Interviewer: The target is the flagellar biosynthesis protein FlhA from Roseburia intestinalis, possibly a single domain of it: MTEYVRQSLKKAISSKYFPANETTSVITLDPKVEQEIMASVKQTEQGAYLTLDPETTKAIMNSVQNEVTKLENMGKTPIVITSPIVRMYFKKLTEDYFKDLIVVSYNEIESNVELQSVGIISRDGDK

The starting design is a 76-residue minibinder: MSLLEEVERILAKYGIYDDPEKRRAVAREIIEKYEKYPPSVILLILYGMHKFGIKINRKVRRMARELEEAFRRFSQ

Structure prediction before any mutation:
């Protein structure tokens, strides 16, 4: 029962950022970044943590900063869309530096919502 | 029928790019990403949203499921 209440509140909060009658601008992850995050996950008795090397982590965080700045300059809330599996790990990776960054997974968004990617998080500085 | 032809057919079915040369180029890039970073169609959708200027809506979500089925068939 408590799990369903928490999921309902999460869905209500997520719908706050994706009005049904608008196209919402979002940031997405390069498939390479998604894969590197997934490959870096280590499961322990205390939970999961990331084993991304410092160079990769730094490149990803610089890319996040660049894309967040871009949306803020447009007057828009920075929102990152990820795969369902990557969402929690990406949020953990970024939350200390980007406390207000909204990170949602593709499957948390209602089917009638329209999205447009205006940025992509990459490690190589692809433009 | 090749995987490239099947991806092109699916893109055309859902009205993605009227220009056949651009549609073929998009199909090639999708296949390249799938082969390099398997096996999630969600990665292809996220990549395509930015790379190809595709808005994600109900129609595109249906297209993504059809692409996933095609990739599964051709990988067996």
């Amino acid at each position: 029962m408590t799990e369903y209440v928490r999921q309902s509140l999460k869905k209500a909060i997520s719908s706050k950022y994706f009005p049904a009658n608008e196209t919402t601008s979002v940031i997405t992850l390069d498939p390479k970044v998604e894969q590197e995050i997934m490959a870096s996950v280590k499961q322990t008795e205390q939970g999961a943590y990331l084993t991304l090397d410092p160079e990769t982590t730094k490149a990803i965080m610089n890319s996040v900063q660049n894309e967040v700045t871009k949306l803020e300059n447009m007057g828009k809330t920075p929102i990152v869309i990820t795969s369902p599996i990557v969402r929690m790990y990406f949020k953990k990776l970024t939350e200390d530096y980007f406390k207000d960054l909204i990170v949602v997974s593709y499957n948390e968004i209602e089917s009638n919502v329209e999205l447009q990617s205006v940025g992509i998080i990459s490690r190589d500085g692809d433009k | 029928m090749s995987l490239l032809e099947e991806v092109e057919r699916i893109l055309a079915k859902y009205g993605i790019y009227d220009d056949p040369e651009k549609r073929r180029a998009v199909a090639r890039e999708i296949i390249e990403k799938y082969e390099k970073y398997p096996p999630s169609v969600i990665l292809l959708i996220l990549y395509g949203m930015h790379k190809f200027g595709i808005k994600i809506n109900r129609k595109v979500r249906r297209m993504a499921r059809e692409l996933e089925e095609a990739f599964r068939r051709f990988s067996q």

Where do they meet?

Designer: The binder covers target strand residues Thr28, Ile81 and Glu114 to Ser117, along with helical Pro31, Glu34 and Tyr106. Every structure and outcome here is computed, and none is measured.

Interviewer: Each step alters the best binder so far, the template. What about p.Leu46Met, in helix 3? The leucine packs on target Thr28, Ile81 and Thr82.

Designer: Predicted binding is essentially unchanged, so leucine stays. Methionine keeps Thr28 and Ile81 but loses Thr82, suggesting that either nonpolar chain serves.

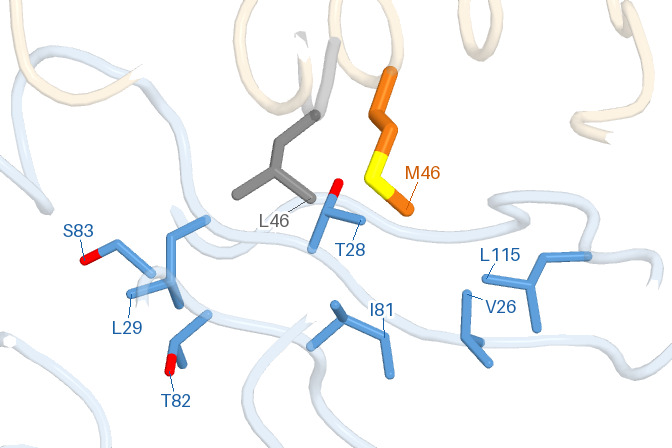
The substitution p.Leu46Met near Thr28, Ile81 and Thr82, with the old side chain gray, the new one orange and target residues blue. In every panel, a dashed line is a polar contact in that particular model; some don't hold up in repeat predictions, and the text doesn't count them.

Interviewer: And p.Tyr37Arg? This loop tyrosine lies against target Pro31, Lys32 and Gln35.

Designer: The variant is predicted to bind worse, and its placement is uncertain. An aromatic ring probably suits the proline better than a positive chain does, especially beside Lys32.

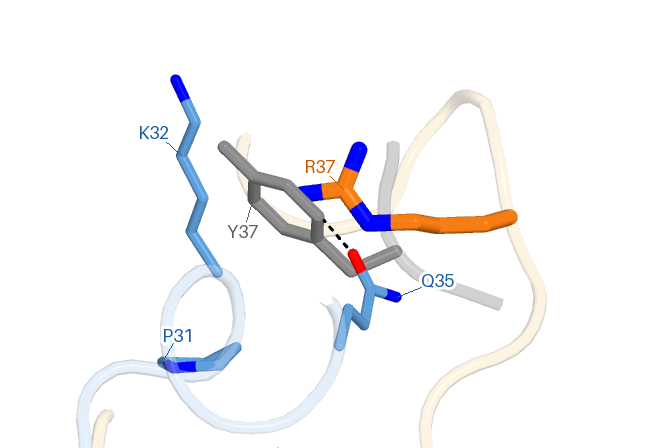
The substitution p.Tyr37Arg with target Pro31, Lys32 and Gln35.

Interviewer: Next come p.Leu46Phe, p.His50Phe and p.Ile56Gln. Besides Leu46's contacts, His50 touches target Ser117, Gly119 and Ile120, while Ile56 packs on target Leu115 and hydrogen-bonds to it, backbone to backbone.

Designer: Predicted binding is far weaker, with no reliable pose. The rings may crowd the interface, or glutamine may be too polar for Leu115.

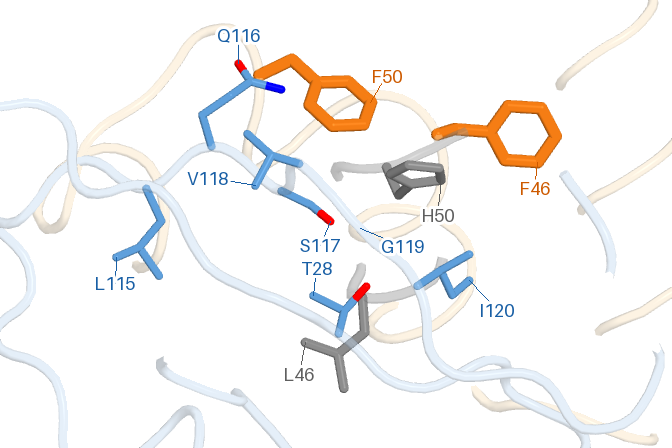
The substitutions p.His50Phe and p.Leu46Phe, overlaid on the earlier pose, near target Thr28, Ser117 and Ile120.

Interviewer: What of p.His50Arg and p.Ile56Val with p.Arg61Lys? Arg61, in helix 4, packs on target Tyr106 and Ser111 and hydrogen-bonds to the backbone of Ser111 and Val113.

Designer: This combination is predicted to bind worse and cannot be placed confidently. Lysine offers fewer hydrogen-bond donors and valine less surface, but no single cause is isolated.

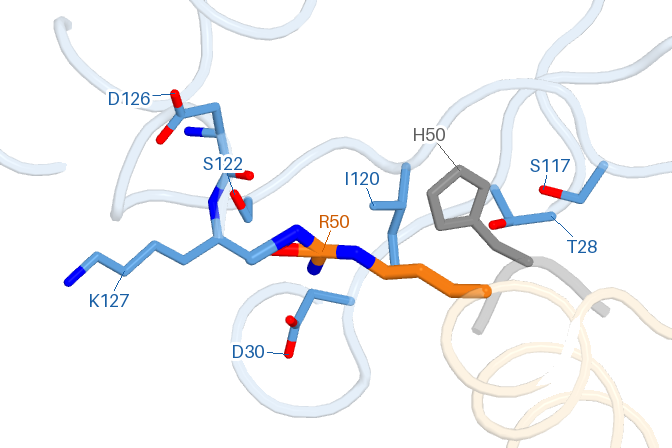
The substitution p.His50Arg near target Asp30, Ser117 and Ile120.

Interviewer: Take p.Met49Glu, p.His50Val and p.Gly53Thr. Met49 rests on target Leu115 and Ser117, His50 also meets Ser117, and loop Gly53 grazes target Gln116.

Designer: Predicted binding is much weaker, and the pose is again uncertain. Burying a charge against Leu115 is one plausible cost among the three.

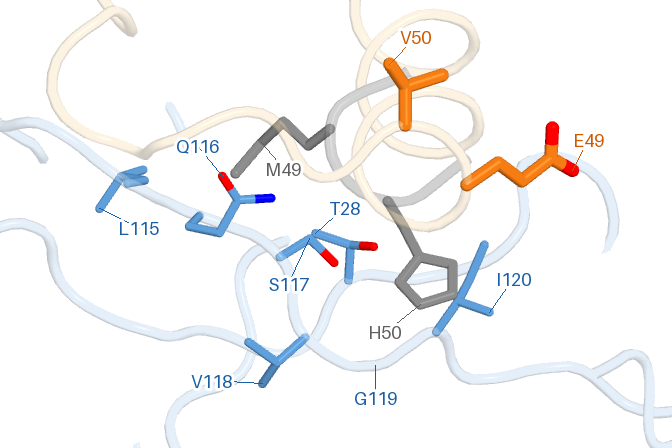
The substitutions p.His50Val and p.Met49Glu, overlaid on the earlier pose, near target Leu115, Ser117 and Ile120.

Interviewer: How does p.Arg58Lys fare? That helix 4 arginine hydrogen-bonds to target Ser111.

Designer: Predicted binding hardly moves, and the template stands. Lysine only brushes Ser111, and binder Arg61 stops packing there, so these contacts seem to contribute little.

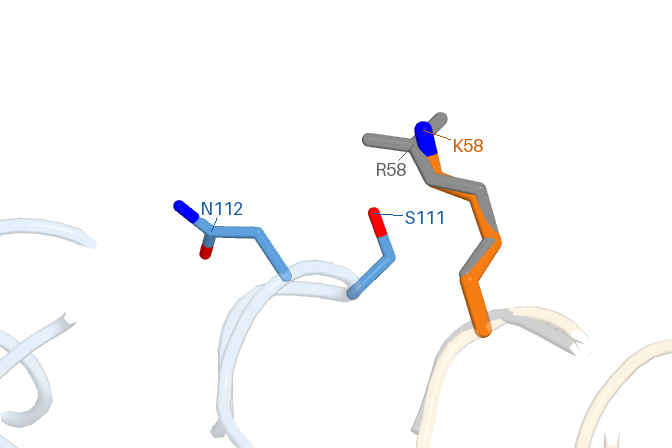
The substitution p.Arg58Lys with target Ser111 and Asn112.

Interviewer: And p.Ile56Leu, at the residue paired with target Leu115?

Designer: It is predicted to bind better and becomes the template. The backbone bond and packing persist, while binder His50 loses target Ser117. The contacts don't explain the gain, though leucine's shape may fit more comfortably.

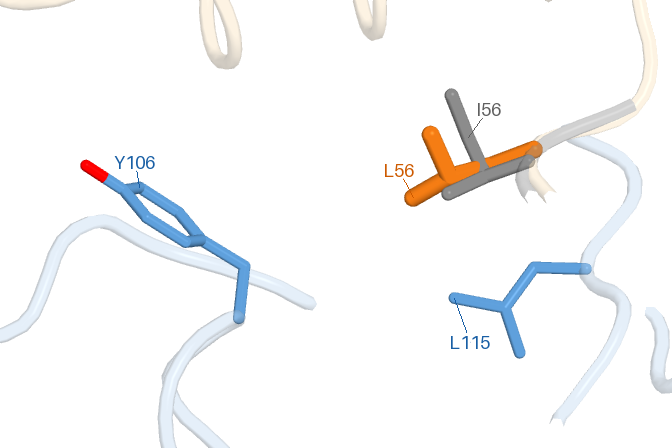
The substitution p.Ile56Leu with target Tyr106 and Leu115.

Interviewer: Now p.Val41Phe, p.Ile42Leu and p.Tyr47Phe, all in helix 3. Val41 has no steady contact, Ile42 touches target Tyr106, and Tyr47 meets target Asp30, Pro31 and Ile120.

Designer: Predicted binding is stronger, and all three carry forward. The pose shifts: Phe41 packs on target Thr82, Ser83 and Tyr106, Leu42 disengages, and Phe47 just reaches target Ser117. Binder Met49 gains target Ile120, while binder Leu43 and Leu46 lose contacts. The new ring may cover surface that valine cannot reach, but credit belongs to the set.

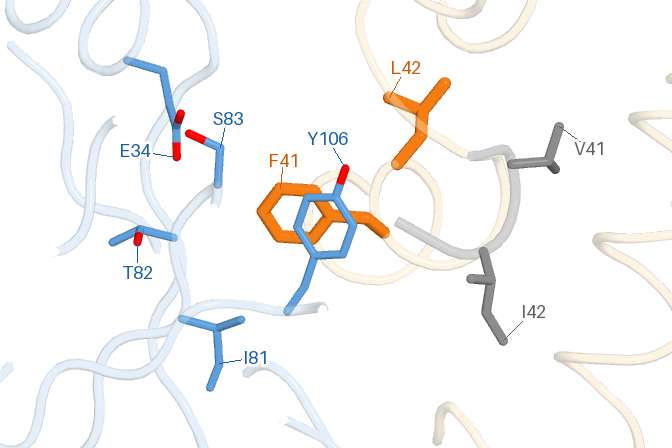
The substitutions p.Val41Phe and p.Ile42Leu, with the old binder overlaid on the new pose, near target Thr82, Ser83 and Tyr106.

Interviewer: What about p.Gly48Tyr? This helix 3 glycine skims target Ser117.

Designer: Predicted binding is weaker. Tyrosine finds no steady partner, the binder moves, and its Met49 leaves target Ile120. The bulk may disturb how the helix sits.

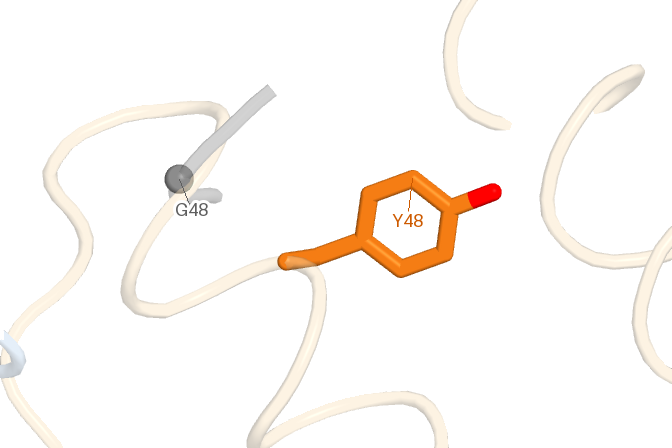
The substitution p.Gly48Tyr, with the old binder overlaid on the new pose and no target residue close enough to draw.

Interviewer: Then p.Glu29Ser, at a helix 2 position with no steady target contact?

Designer: That variant is predicted to bind worse. Serine makes no lasting contact either, yet the pose shifts and binder Met49 again loses target Ile120. The effect looks indirect, perhaps because serine favors helices less.

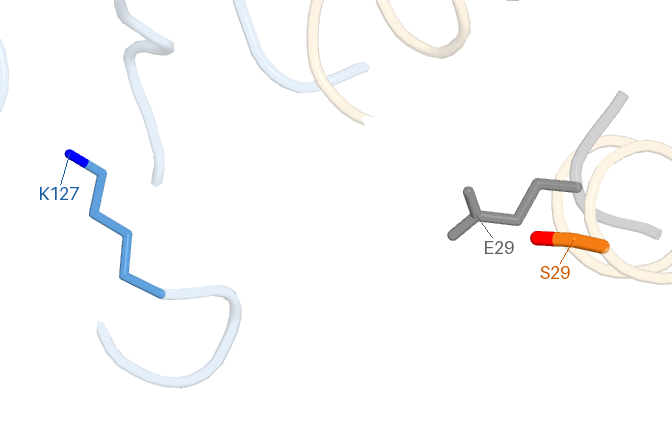
The substitution p.Glu29Ser with target Lys127.

Interviewer: Also in helix 2, p.Lys33Phe replaces a lysine lying on target Pro31.

Designer: Weaker binding is predicted. The ring keeps Pro31, but the pose changes: binder Met49 trades target Ile120 for Leu115, and binder Asn57 stops packing on target Glu114. Those rearrangements may be the cost.

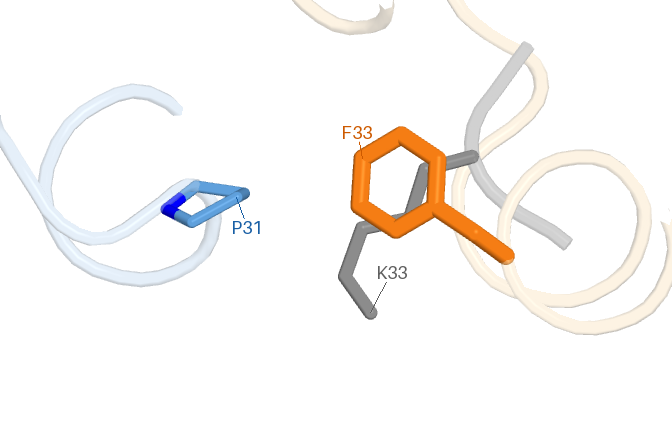
The substitution p.Lys33Phe with target Pro31.

Interviewer: Consider p.Gly48Ser, p.Lys51Trp and p.Asn57Tyr. Gly48 is by target Ser117, loop Lys51 is near the like-charged target Lys70, and loop Asn57 packs on and hydrogen-bonds to target Glu114.

Designer: The trio is predicted to bind far worse, with no trustworthy pose. Any relief of repulsion is apparently outweighed, possibly by two large rings in the loop.

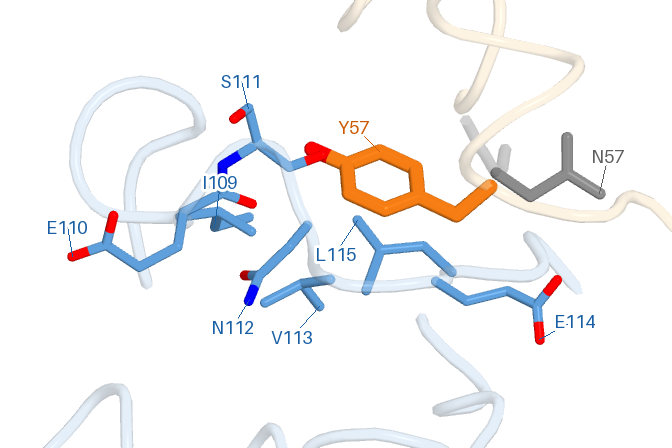
The substitution p.Asn57Tyr, overlaid on the earlier pose, near target Val113, Glu114 and Leu115.

Interviewer: And p.Asn57Gly alone, at that same Glu114 contact?

Designer: Predicted binding is far weaker. Glycine loses Glu114 and only grazes target Val113. It may also loosen the loop beside binder Leu56's backbone bond.

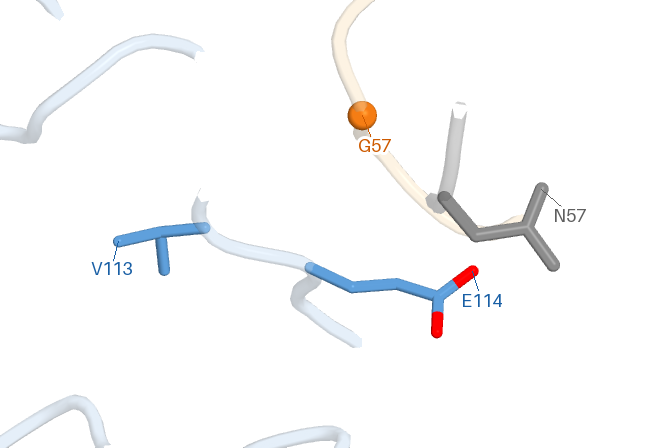
The substitution p.Asn57Gly with target Val113 and Glu114.

Interviewer: What does p.Tyr37Trp do? Here the tyrosine touches just target Pro31.

Designer: It is predicted to bind better, giving a new template. Tryptophan holds Pro31 and adds target Glu34, although binder Lys55 loses target Glu114. The broader ring probably covers more of the target helix.

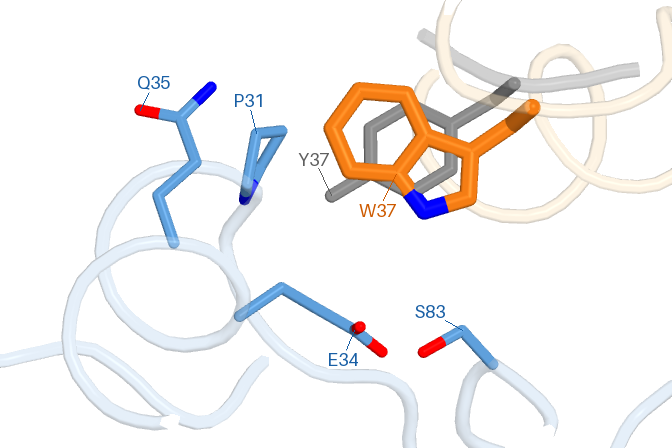
The substitution p.Tyr37Trp near target Pro31, Glu34 and Gln35.

Interviewer: Next is p.Ser40Glu, in helix 3, where serine hydrogen-bonds to target Tyr106.

Designer: Much weaker binding is predicted. Glutamate loses the bond and scarcely meets the tyrosine. The spot seems to suit a short, neutral side chain.

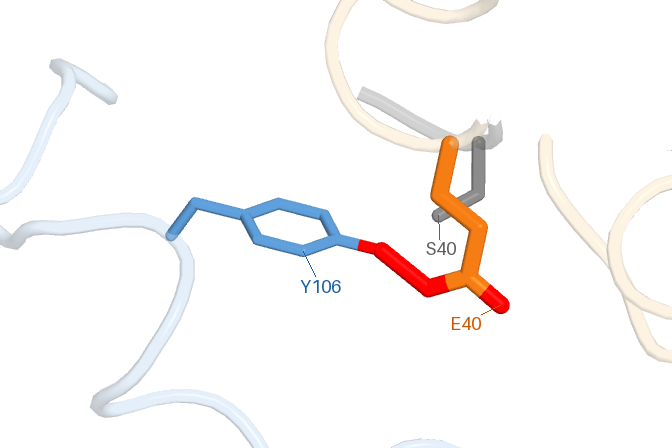
The substitution p.Ser40Glu with target Tyr106.

Interviewer: How about p.Arg28Glu, p.Trp37Tyr and p.Leu56Trp? Arg28, in helix 2, has no steady contact. Trp37 covers target Pro31 and Glu34, and Leu56 now packs on target Tyr106 as well as Leu115.

Designer: Together they are predicted to bind far worse. Glu28 stays unengaged, Tyr37 meets target Pro31, Lys32 and Gln35, and Trp56 keeps leucine's partners. However, the pose shifts and binder Phe41 loses target Ile81, Thr82 and Tyr106, which may explain the drop.

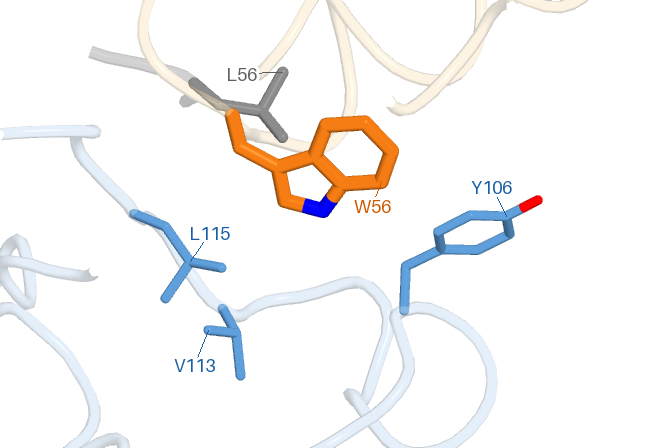
The substitution p.Leu56Trp in the triple variant, with target Tyr106, Val113 and Leu115.

Interviewer: And p.Leu56Trp by itself, against target Tyr106 and Leu115?

Designer: Predicted binding is again far weaker. Tryptophan keeps Leu115 and the backbone bond but exchanges Tyr106 for target Ile109, and binder Ser40 loses its hydrogen bond. The ring is probably too large here.

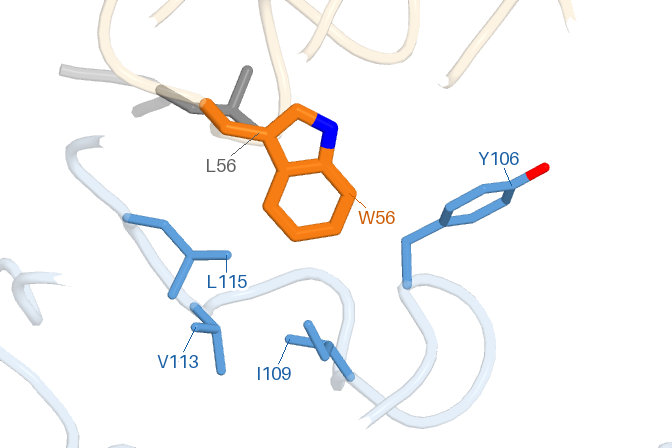
The substitution p.Leu56Trp with target Tyr106, Ile109 and Leu115.

Interviewer: What about p.Lys51Arg? The lysine has no steady target contact in this template.

Designer: It is predicted to bind far worse. Arginine has none either, but the binder shifts, its Ser40 losing the bond to target Tyr106 and its Phe41 leaving target Ile81 and Thr82. Why so mild a change does this is unclear.

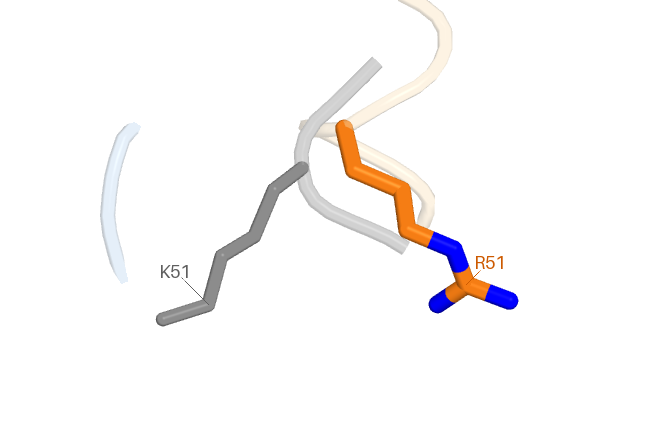
The substitution p.Lys51Arg, with no target residue close enough to draw.

Interviewer: Take p.Leu56Trp, p.Asn57Thr and p.Arg58Lys. Leu56 meets target Tyr106 and Leu115, Asn57 packs on target Glu114, and Arg58 now lacks a steady partner.

Designer: Predicted binding is much weaker. Trp56 keeps Leu115 but not Tyr106, Thr57 retains Glu114, and Lys58 brushes target Ser111. The pose shifts, and binder Phe41 loses target Ile81. Given its effect alone, tryptophan could account for this.

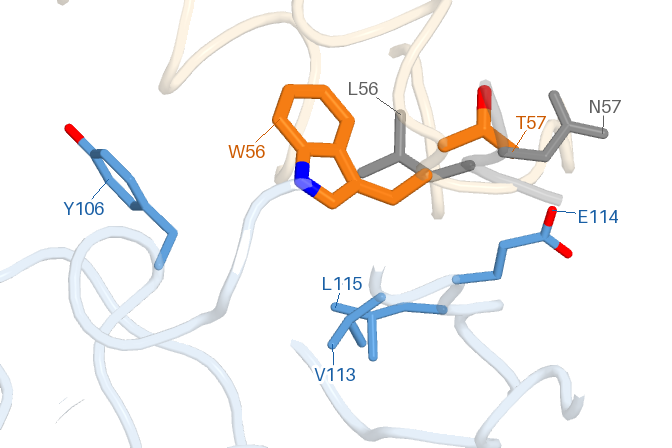
The substitutions p.Leu56Trp and p.Asn57Thr near target Tyr106, Glu114 and Leu115.

Interviewer: Which design is best overall?

Designer: The one carrying p.Tyr37Trp, p.Val41Phe, p.Ile42Leu, p.Tyr47Phe and p.Ile56Leu. It is predicted to bind far better than the start, with a confidently modelled interface: MSLLEEVERILAKYGIYDDPEKRRAVAREIIEKYEKWPPSFLLLILFGMHKFGIKLNRKVRRMARELEEAFRRFSQ

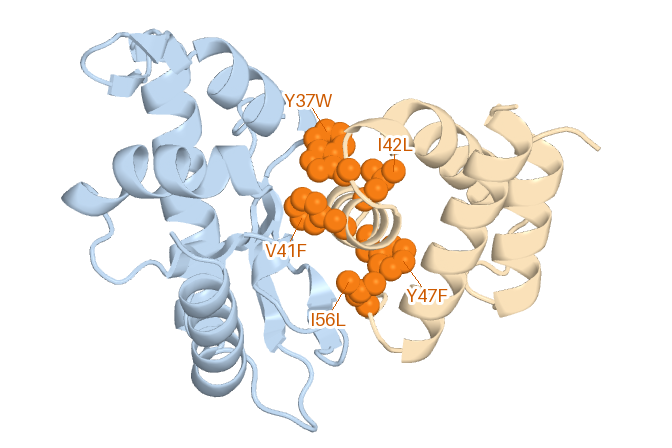
The whole final complex, target pale blue and binder pale orange, with side chains that differ from the start as orange spheres.

Interviewer: So what does this target want from a binder?

Designer: The predictions favor a broad aromatic at binder position 37, over target Pro31 and Glu34, and a small hydrogen-bonding serine at 40, facing target Tyr106. Phe41, introduced with Leu42 and Phe47, covers target Ile81 to Ser83 and Tyr106. Nonpolar Leu44, Ile45 and Met49 span target Thr28, Pro31, Leu115 and Ile120.

Along the target's Glu114 to Gln116 strand, they favor leucine at 56, with its backbone bond to Leu115, and asparagine at 57, while binder Arg61 bonds to the target backbone nearby. They disfavor arginine at 37, glutamate at 40, tyrosine at 48, tryptophan at 56 and glycine at 57. They also favor keeping the binder's Glu29, Lys33 and Lys51, since even residues with little target contact can alter the modelled pose.